Design review of a minibinder against an ABM domain-containing protein

The target is an ABM domain-containing protein from Alphaproteobacteria. Its site is a face of β-strands, bordered by loops and the chain's C-terminal tail.

Target sequence: MFIRRTTYRLTPGTDQAAFERDMRDSIRPHEIEGLISTAHVPNDDGSWTVVALWETKVEAMAAAPRLRAEWDRRAGQLTAPPVVETAGVSFWEGA

Starting binder, 90 residues: MITVKRQLSASPDSYRRGKRGAVEAVRLYELEFNGKEYQLVVVILREDGRVSPSFVLFREENGRLRLANLSDEENREVAREIIEAYRREQ

Folding the sequences together gives this model.
């Protein structure tokens, strides 16, 4: 399993819910191979973190250019380029 | 020793079931472990009544998040503490 963590901050006047809906409509996550789940976490400082869980690193990397393009299209709604971190997960059965 | 300093949670949107189970929760943690501070991305999975953590650790260095490398034993210790904390909240 593989995680993508994307942290971003919207410009003043950009509606969070509308931003999320527009991204979801363009990305169409149900159609992306290997994408298991996403969650939008509001941080205390007003930024947001999107957590994406992937079945495999290969699938996550294959989707990366398309996802980057969707963020680039919306750069005008962000205060800075999003910060993206990716890694394979640790998974401990019977913990 | 693990000390949880802050926890943020969100409800996940699921698009498919993974091979290791269904996503039940997503959390961001700030914690201290062996005198060092980390930020975690935690995904809690459920399969057949069993809950399992999946996580990635980051350490802030010079204002940037860097992937933290832990030994297998250290990762097991973190996993036990995350699951124990999760179960206490249920």
């Amino acid at each position: 399993m593989f995680i993508r963590r994307t942290t971003y901050r919207l410009t003043p006047g950009t509606d969070q819910a509308a931003f999320e809906r527009d991204m979801r409509d363009s990305i169409r996550p149900h159609e992306i191979e290997g994408l298991i789940s996403t969650a939008h976490v509001p941080n205390d400082d007003g930024s947001w973190t999107v957590v994406a869980l992937w079945e495999t690193k290969v699938e996550a990397m294959a989707a990366a250019p398309r996802l980057r393009a969707e963020w680039d299209r919306r750069a005008g709604q962000l205060t800075a380029p999003p910060v993206v971190e990716t890694a394979g997960v640790s998974f401990w059965e019977g913990a | 020793m693990i000390t949880v300093k802050r926890q943020l949670s969100a409800s996940p949107d699921s698009y498919r079931r993974g091979k290791r189970g269904a996503v039940e929760a997503v959390r961001l943690y700030e914690l201290e472990f062996n005198g060092k501070e980390y930020q975690l991305v935690v995904v809690i999975l459920r399969e057949d009544g069993r809950v399992s953590p999946s996580f990635v650790l980051f350490r802030e260095e010079n204002g940037r998040l860097r992937l933290a490398n832990l030994s297998d034993e250290e990762n097991r210790e973190v996993a036990r503490e995350i699951i124990e904390a999760y179960r206490r909240e249920q």

Every structure and every verdict on binding here is a computed prediction, not a measurement. Each design edits the baseline, the best binder so far, and is compared with it. Edits always name binder residues.

Design 1. Y15M/V26W/R76W. Loop residue Y15 lies against target P29, H30 and L35 and hydrogen-bonds to I36 and T38. Strand residue V26 contacts target A39 and V51, and helix residue R76 rests on target W92. Grafting these edits onto the baseline greatly loosens its predicted grip. W26 spreads over more of the target's sheet, but M15 only grazes the target and W76 finds no stable partner. Losing the tyrosine's ring and hydrogen bonds is a plausible cause, though the other edits may contribute.

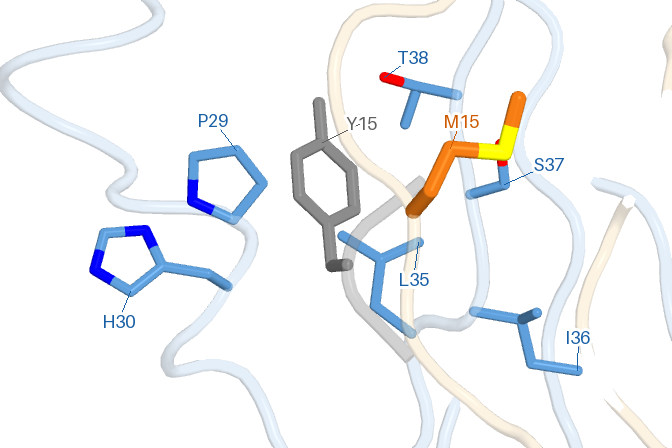
Y15M beside target P29, H30 and L35 to T38, with the old side chain gray, the new one orange and target residues blue. In every panel, a dashed line is a polar contact in that particular model; a bond that most other predictions lack is treated as absent in the text.

Design 2. K19R/L45K. Loop residue K19 contacts target E55, with a hydrogen bond from its backbone, and strand residue L45 sits against target M1. In silico, the pair should lower affinity sharply. R19 forms a salt bridge with target E55, but K45 hardly reaches M1, and binder R20 loses that contact too. A charge probably suits this nonpolar spot poorly.

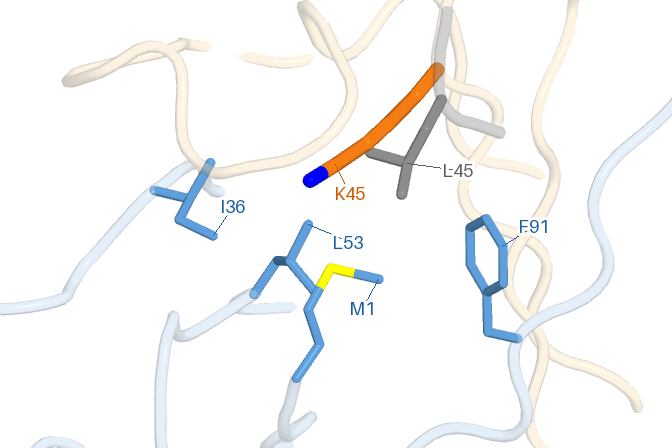
L45K with target M1, I36, L53 and F91.

Design 3. S11T/S54G. Loop residue S11 brushes target A39, while strand residue S54 lightly touches target M1 and V89 to F91. As a result of these edits, predicted affinity is gained, and this design becomes the baseline. Neither new residue makes much contact, but binder V43 now meets target F91, and binder V51 forms a backbone hydrogen bond with target G94. Removing the serine side chain may let the target's tail settle closer.

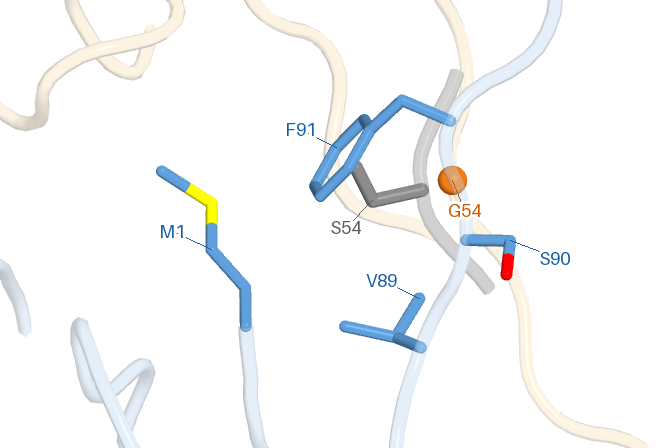
S54G with target M1, V89, S90 and F91.

Design 4. R16A/L65I. Loop residue R16 hydrogen-bonds to the backbone of target H30, I32 and L35 and lies along L35 and I36. Strand residue L65 contacts target E85. Versus the baseline, this design is predicted to bind far worse. I65 keeps its contact, whereas A16 scarcely touches the target. The likely loss is arginine's guanidinium group, which can donate hydrogen bonds to several backbone carbonyls at once.

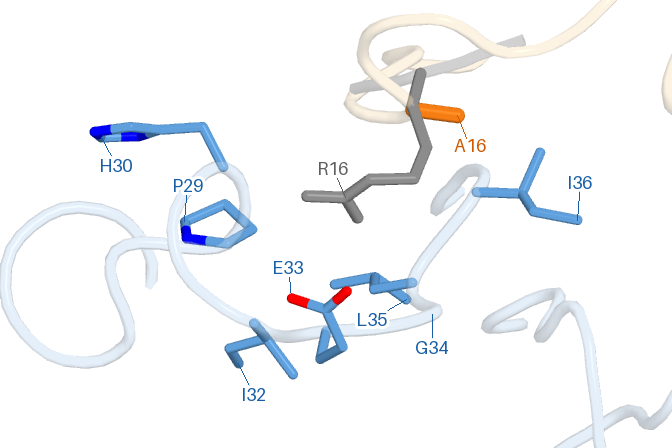
R16A with target P29, H30 and I32 to I36.

Design 5. A10M/V56T/I83H. On the binder's strands, A10 contacts target V41, and V56 contacts target A87 and V89. Helix residue I83 just reaches target G94. Bearing these substitutions, the binder is expected to bind less strongly. M10 adds target P42 and H83 meets target W92, while T56 gives up V89 and hydrogen-bonds to the backbone of target G88. A hydroxyl in a nonpolar patch may be the cost, but several contacts shift elsewhere too.

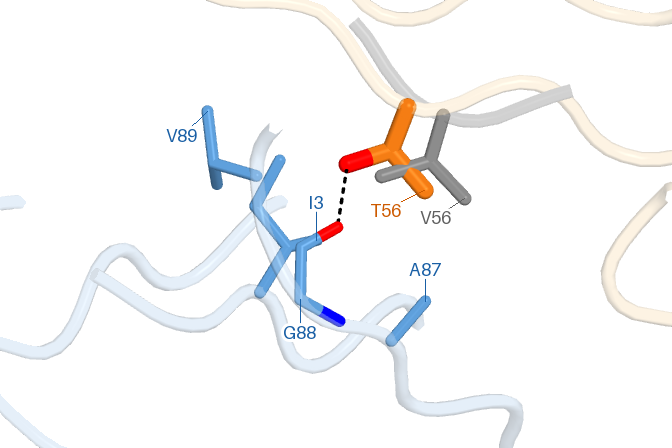
V56T with target I3, A87, G88 and V89.

Design 6. Q39E/V51K/F55L. All three lie on strands: Q39 hydrogen-bonds to target R5, V51 pairs its backbone with target G94, and F55 leans on target W92. Grafting them onto the baseline improves its modelled grip, and all three are carried forward. E39 makes a salt bridge with target R5. L55 keeps the W92 contact and adds a backbone hydrogen bond to target S90, while K51 has no lasting contact. Charge pairing and better strand pairing could each explain the gain.

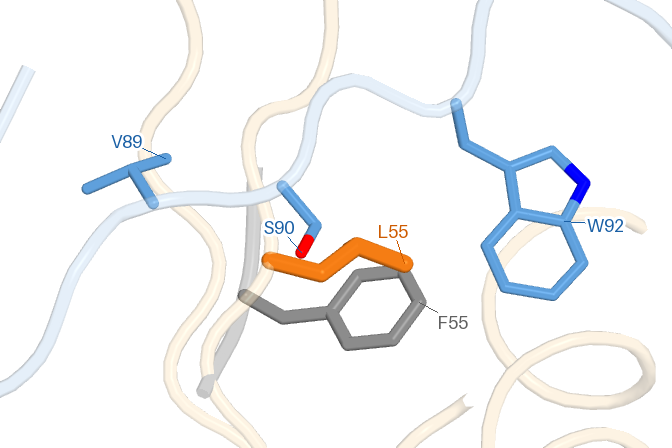
F55L with target V89, S90 and W92.

Design 7. R6H/R16I. Strand residue R6 forms a salt bridge with target D44, and R16 bonds to the backbone of the target's H30 to I36 stretch. In silico, these edits should lower affinity drastically. The complex is too uncertain for its contacts to be read. Histidine is shorter than arginine and mostly neutral, and isoleucine has no side-chain hydrogen-bond donor, so both anchors may be lost together.

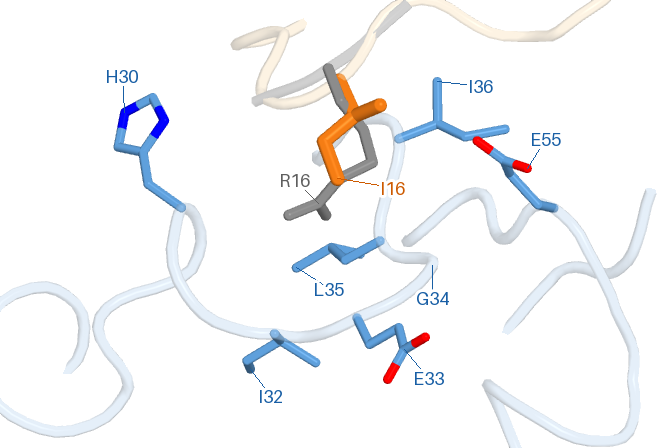
R16I with target H30, I32 to I36 and E55.

Design 8. E39W/L70S. E39 holds the salt bridge to target R5, and loop residue L70 skims target S90 and W92. As a result of this pair, predicted affinity is lost. W39 touches target R5, T49 and V51 but cannot pair charges, and S70 makes no consistent contact. Binder V23 and V26 also lose contacts with the target's sheet, so the bulky indole may disturb the fit.

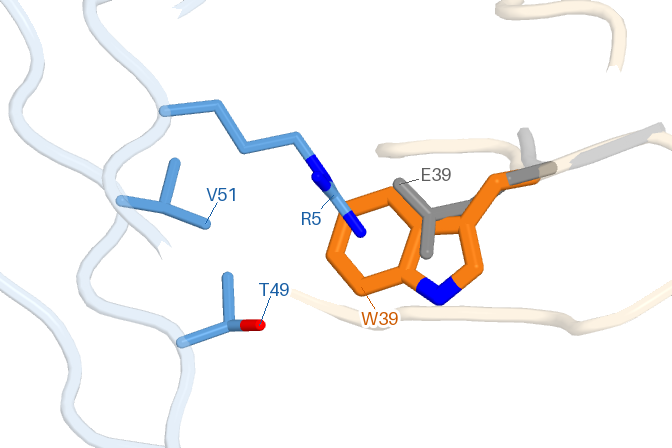
E39W with target R5, T49 and V51.

Design 9. Y15D/R80K. Y15 sits between target P29 and H30 and the L35 to T38 stretch, while helix residue R80 rests on target W92. Versus the baseline, the design is predicted to bind much worse. D15 has no stable contact, K80 only brushes target W92, and neighboring binder R16 loses hydrogen bonds. A short, charged side chain probably cannot fill the tyrosine's place, which may unseat the loop.

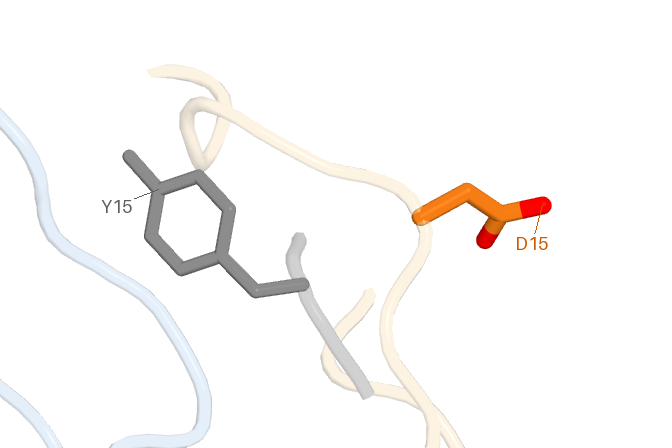
Y15D, with the old binder laid onto the new pose and no target residue near enough to draw.

Design 10. E39F/F58H. E39 pairs with target R5, and strand residue F58 covers target I3, R5 and E85. Bearing both substitutions, the binder is modelled to bind less strongly. F39 and H58 each make only glancing contact. As in design 8, an aromatic ring at 39 forfeits the salt bridge, and the smaller, more polar histidine probably covers target I3 poorly.

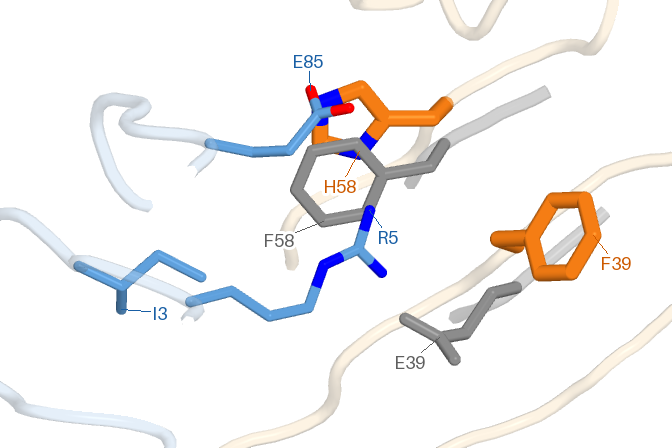
F58H and E39F with target I3, R5 and E85.

Design 11. G18T/R76Y. Loop residue G18 barely reaches target M1, I36 and E55, and R76 lies on target W92. Grafting these edits onto the baseline tightens its predicted grip, making this the new baseline. T18 nestles against target M1 and I36 and Y76 keeps the W92 contact, although binder K19 lets go of target E55. Threonine may fill a gap that glycine leaves open. Tyrosine may also suit W92, but aromatic character alone seems insufficient, since W76 made no stable contact in design 1.

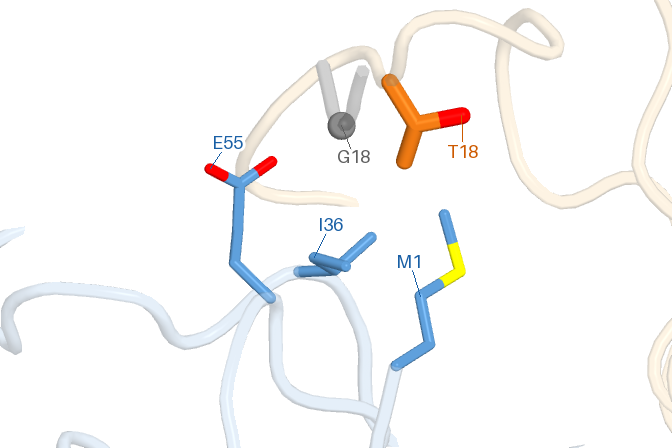
G18T with target M1, I36 and E55.

Design 12. P12S/R16Y/G54W. Loop residue P12 contacts target A39, R16 hydrogen-bonds to the backbone of target I32, L35 and I36, and G54 lies lightly against target V89 to F91. In silico, these edits should lower affinity severely. No reliable binding pose emerges. Tyrosine cannot reproduce arginine's hydrogen bonds, tryptophan may crowd the target's tail, and serine may loosen the loop, but their shares cannot be separated.

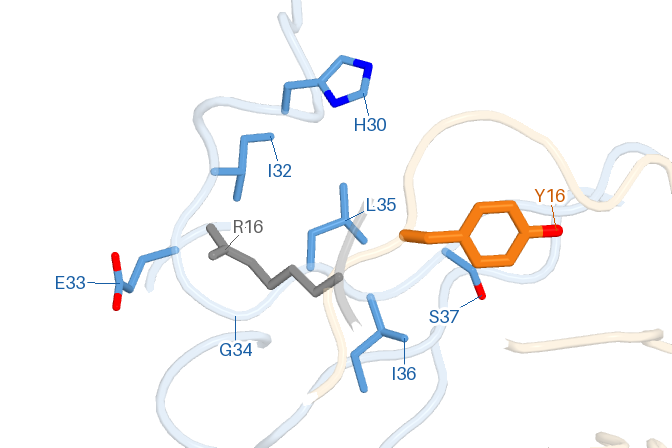
R16Y, with the variant laid onto the earlier design's pose, beside target H30 and I32 to S37.

Design 13. P12N/Y15N. P12 rests on target A39, and Y15 keeps its broad contact and hydrogen bonds around target I36 and T38. As a result of these edits, much predicted affinity is lost. N12 only skims the target, N15 finds no firm partner, and binder R16 loses its bond to target I32. Methionine, aspartate and asparagine at 15 all accompany large losses, suggesting that the tyrosine itself matters, although it is never edited alone.

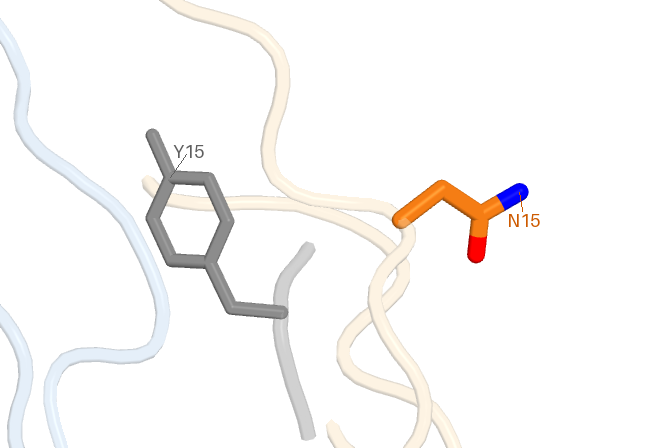
Y15N, with the old binder laid onto the new pose and no target residue within drawing range.

Design 14. D13E/S14N/P53L. In the loop, D13 pairs its backbone with target T38, and S14 grazes target H30, I36 and S37. Strand residue P53 makes a backbone hydrogen bond with target W92. Versus the baseline, this design is predicted to bind better, and it takes over as the baseline. Both backbone bonds persist, N14 stays peripheral, and E13 adds a salt bridge to target R24. Glutamate's extra reach is a likely contributor, though binder R87 also gains a bond to the backbone of target G94.

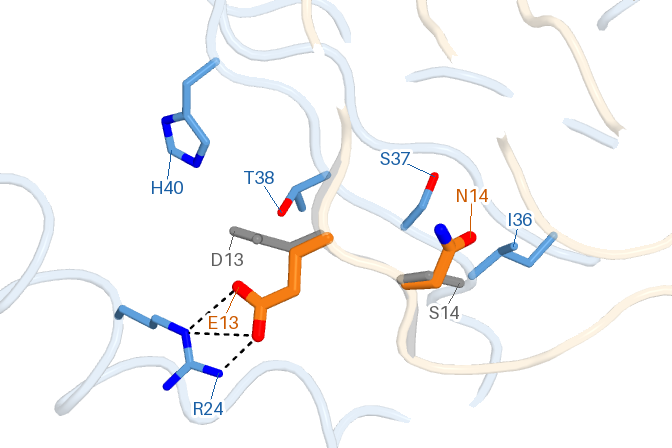
D13E and S14N with target R24, I36, S37, T38 and H40.

Design 15. L8F/L70M/R80I. Strand residue L8 contacts target V41, L70 brushes target S90, and R80 lies on target W92. Bearing these substitutions, the binder is expected to bind less strongly. F8 adds target P42, M70 engages target S90, and I80 keeps W92, while binder R6, P12 and L28 lose packing. With gains and losses so mixed, the contacts give no clear explanation.

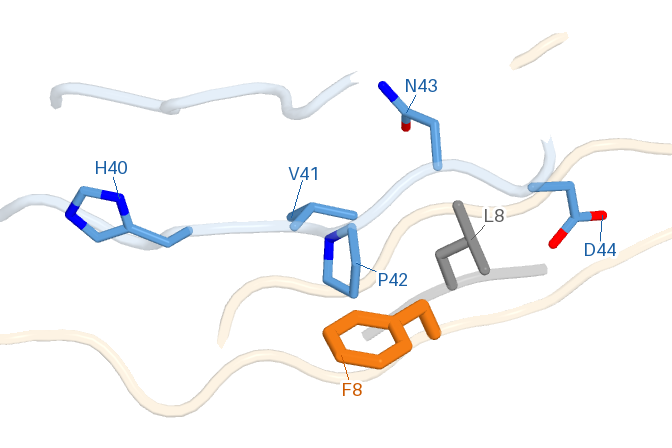
L8F with target H40 to D44.

Design 16. R6K/L8R/F33Y. R6 pairs with target D44, L8 contacts target V41, and strand residue F33 has no regular target contact. Grafting these edits onto the baseline leaves its predicted grip about unchanged, so the baseline stays. K6 preserves the salt bridge, R8 touches target V41 and N43, and Y33 remains off the interface. Lysine apparently supplies the needed charge, and arginine's aliphatic stem may stand in for leucine.

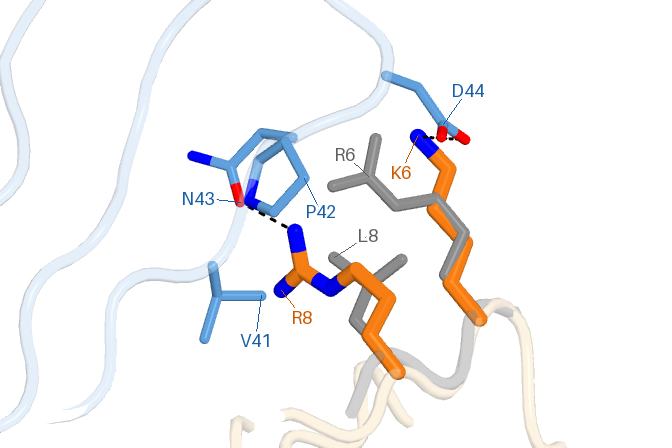
L8R and R6K with target V41 to D44.

The best overall is design 14, which carries S11T/D13E/S14N/G18T/Q39E/V51K/P53L/S54G/F55L/R76Y. It is predicted to bind far better than the starting binder, with a confidently modelled interface.

Final sequence: MITVKRQLSATPENYRRTKRGAVEAVRLYELEFNGKEYELVVVILREDGRKSLGLVLFREENGRLRLANLSDEENYEVAREIIEAYRREQ

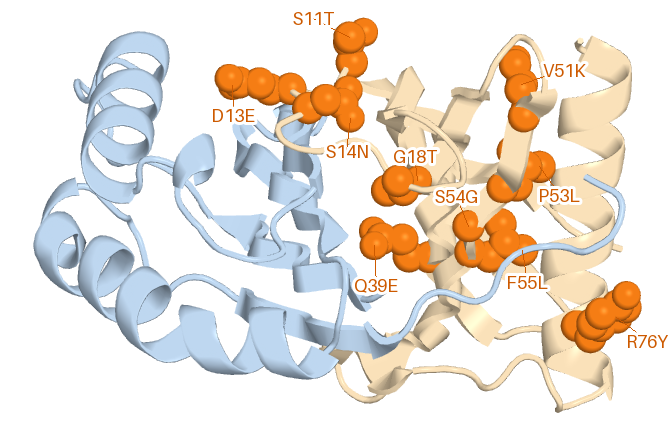
The final complex, with the target pale blue, the binder pale orange and side chains that differ from the start as orange spheres.

Because edits always come in groups, the preferences of single positions are inferences. The predictions most clearly favor keeping binder Y15 and R16, a ring that packs and hydrogen-bonds beside a long donor that reaches the target's backbone around L35 and I36. Every design replacing either fares far worse. Around them, the predictions favor charges that match the target: glutamate at binder 13 for R24, glutamate at binder 39 for R5, and arginine or lysine at binder 6 for D44.

Across the target's sheet and N-terminus, the favored binder side chains are largely nonpolar: V26, L28, L45, V56 and F58, with the small T18 against target M1 and I36. Along the target's tail, the favored arrangement has backbone pairing from binder L53 and L55, glycine between them, and binder Y76, R80 and I83 around target W92. The predictions argue against aromatic rings at 39, polar replacements at 45, 56 or 58, and probably bulk at 54. They also show that new contacts do not guarantee stronger predicted binding when existing ones slip.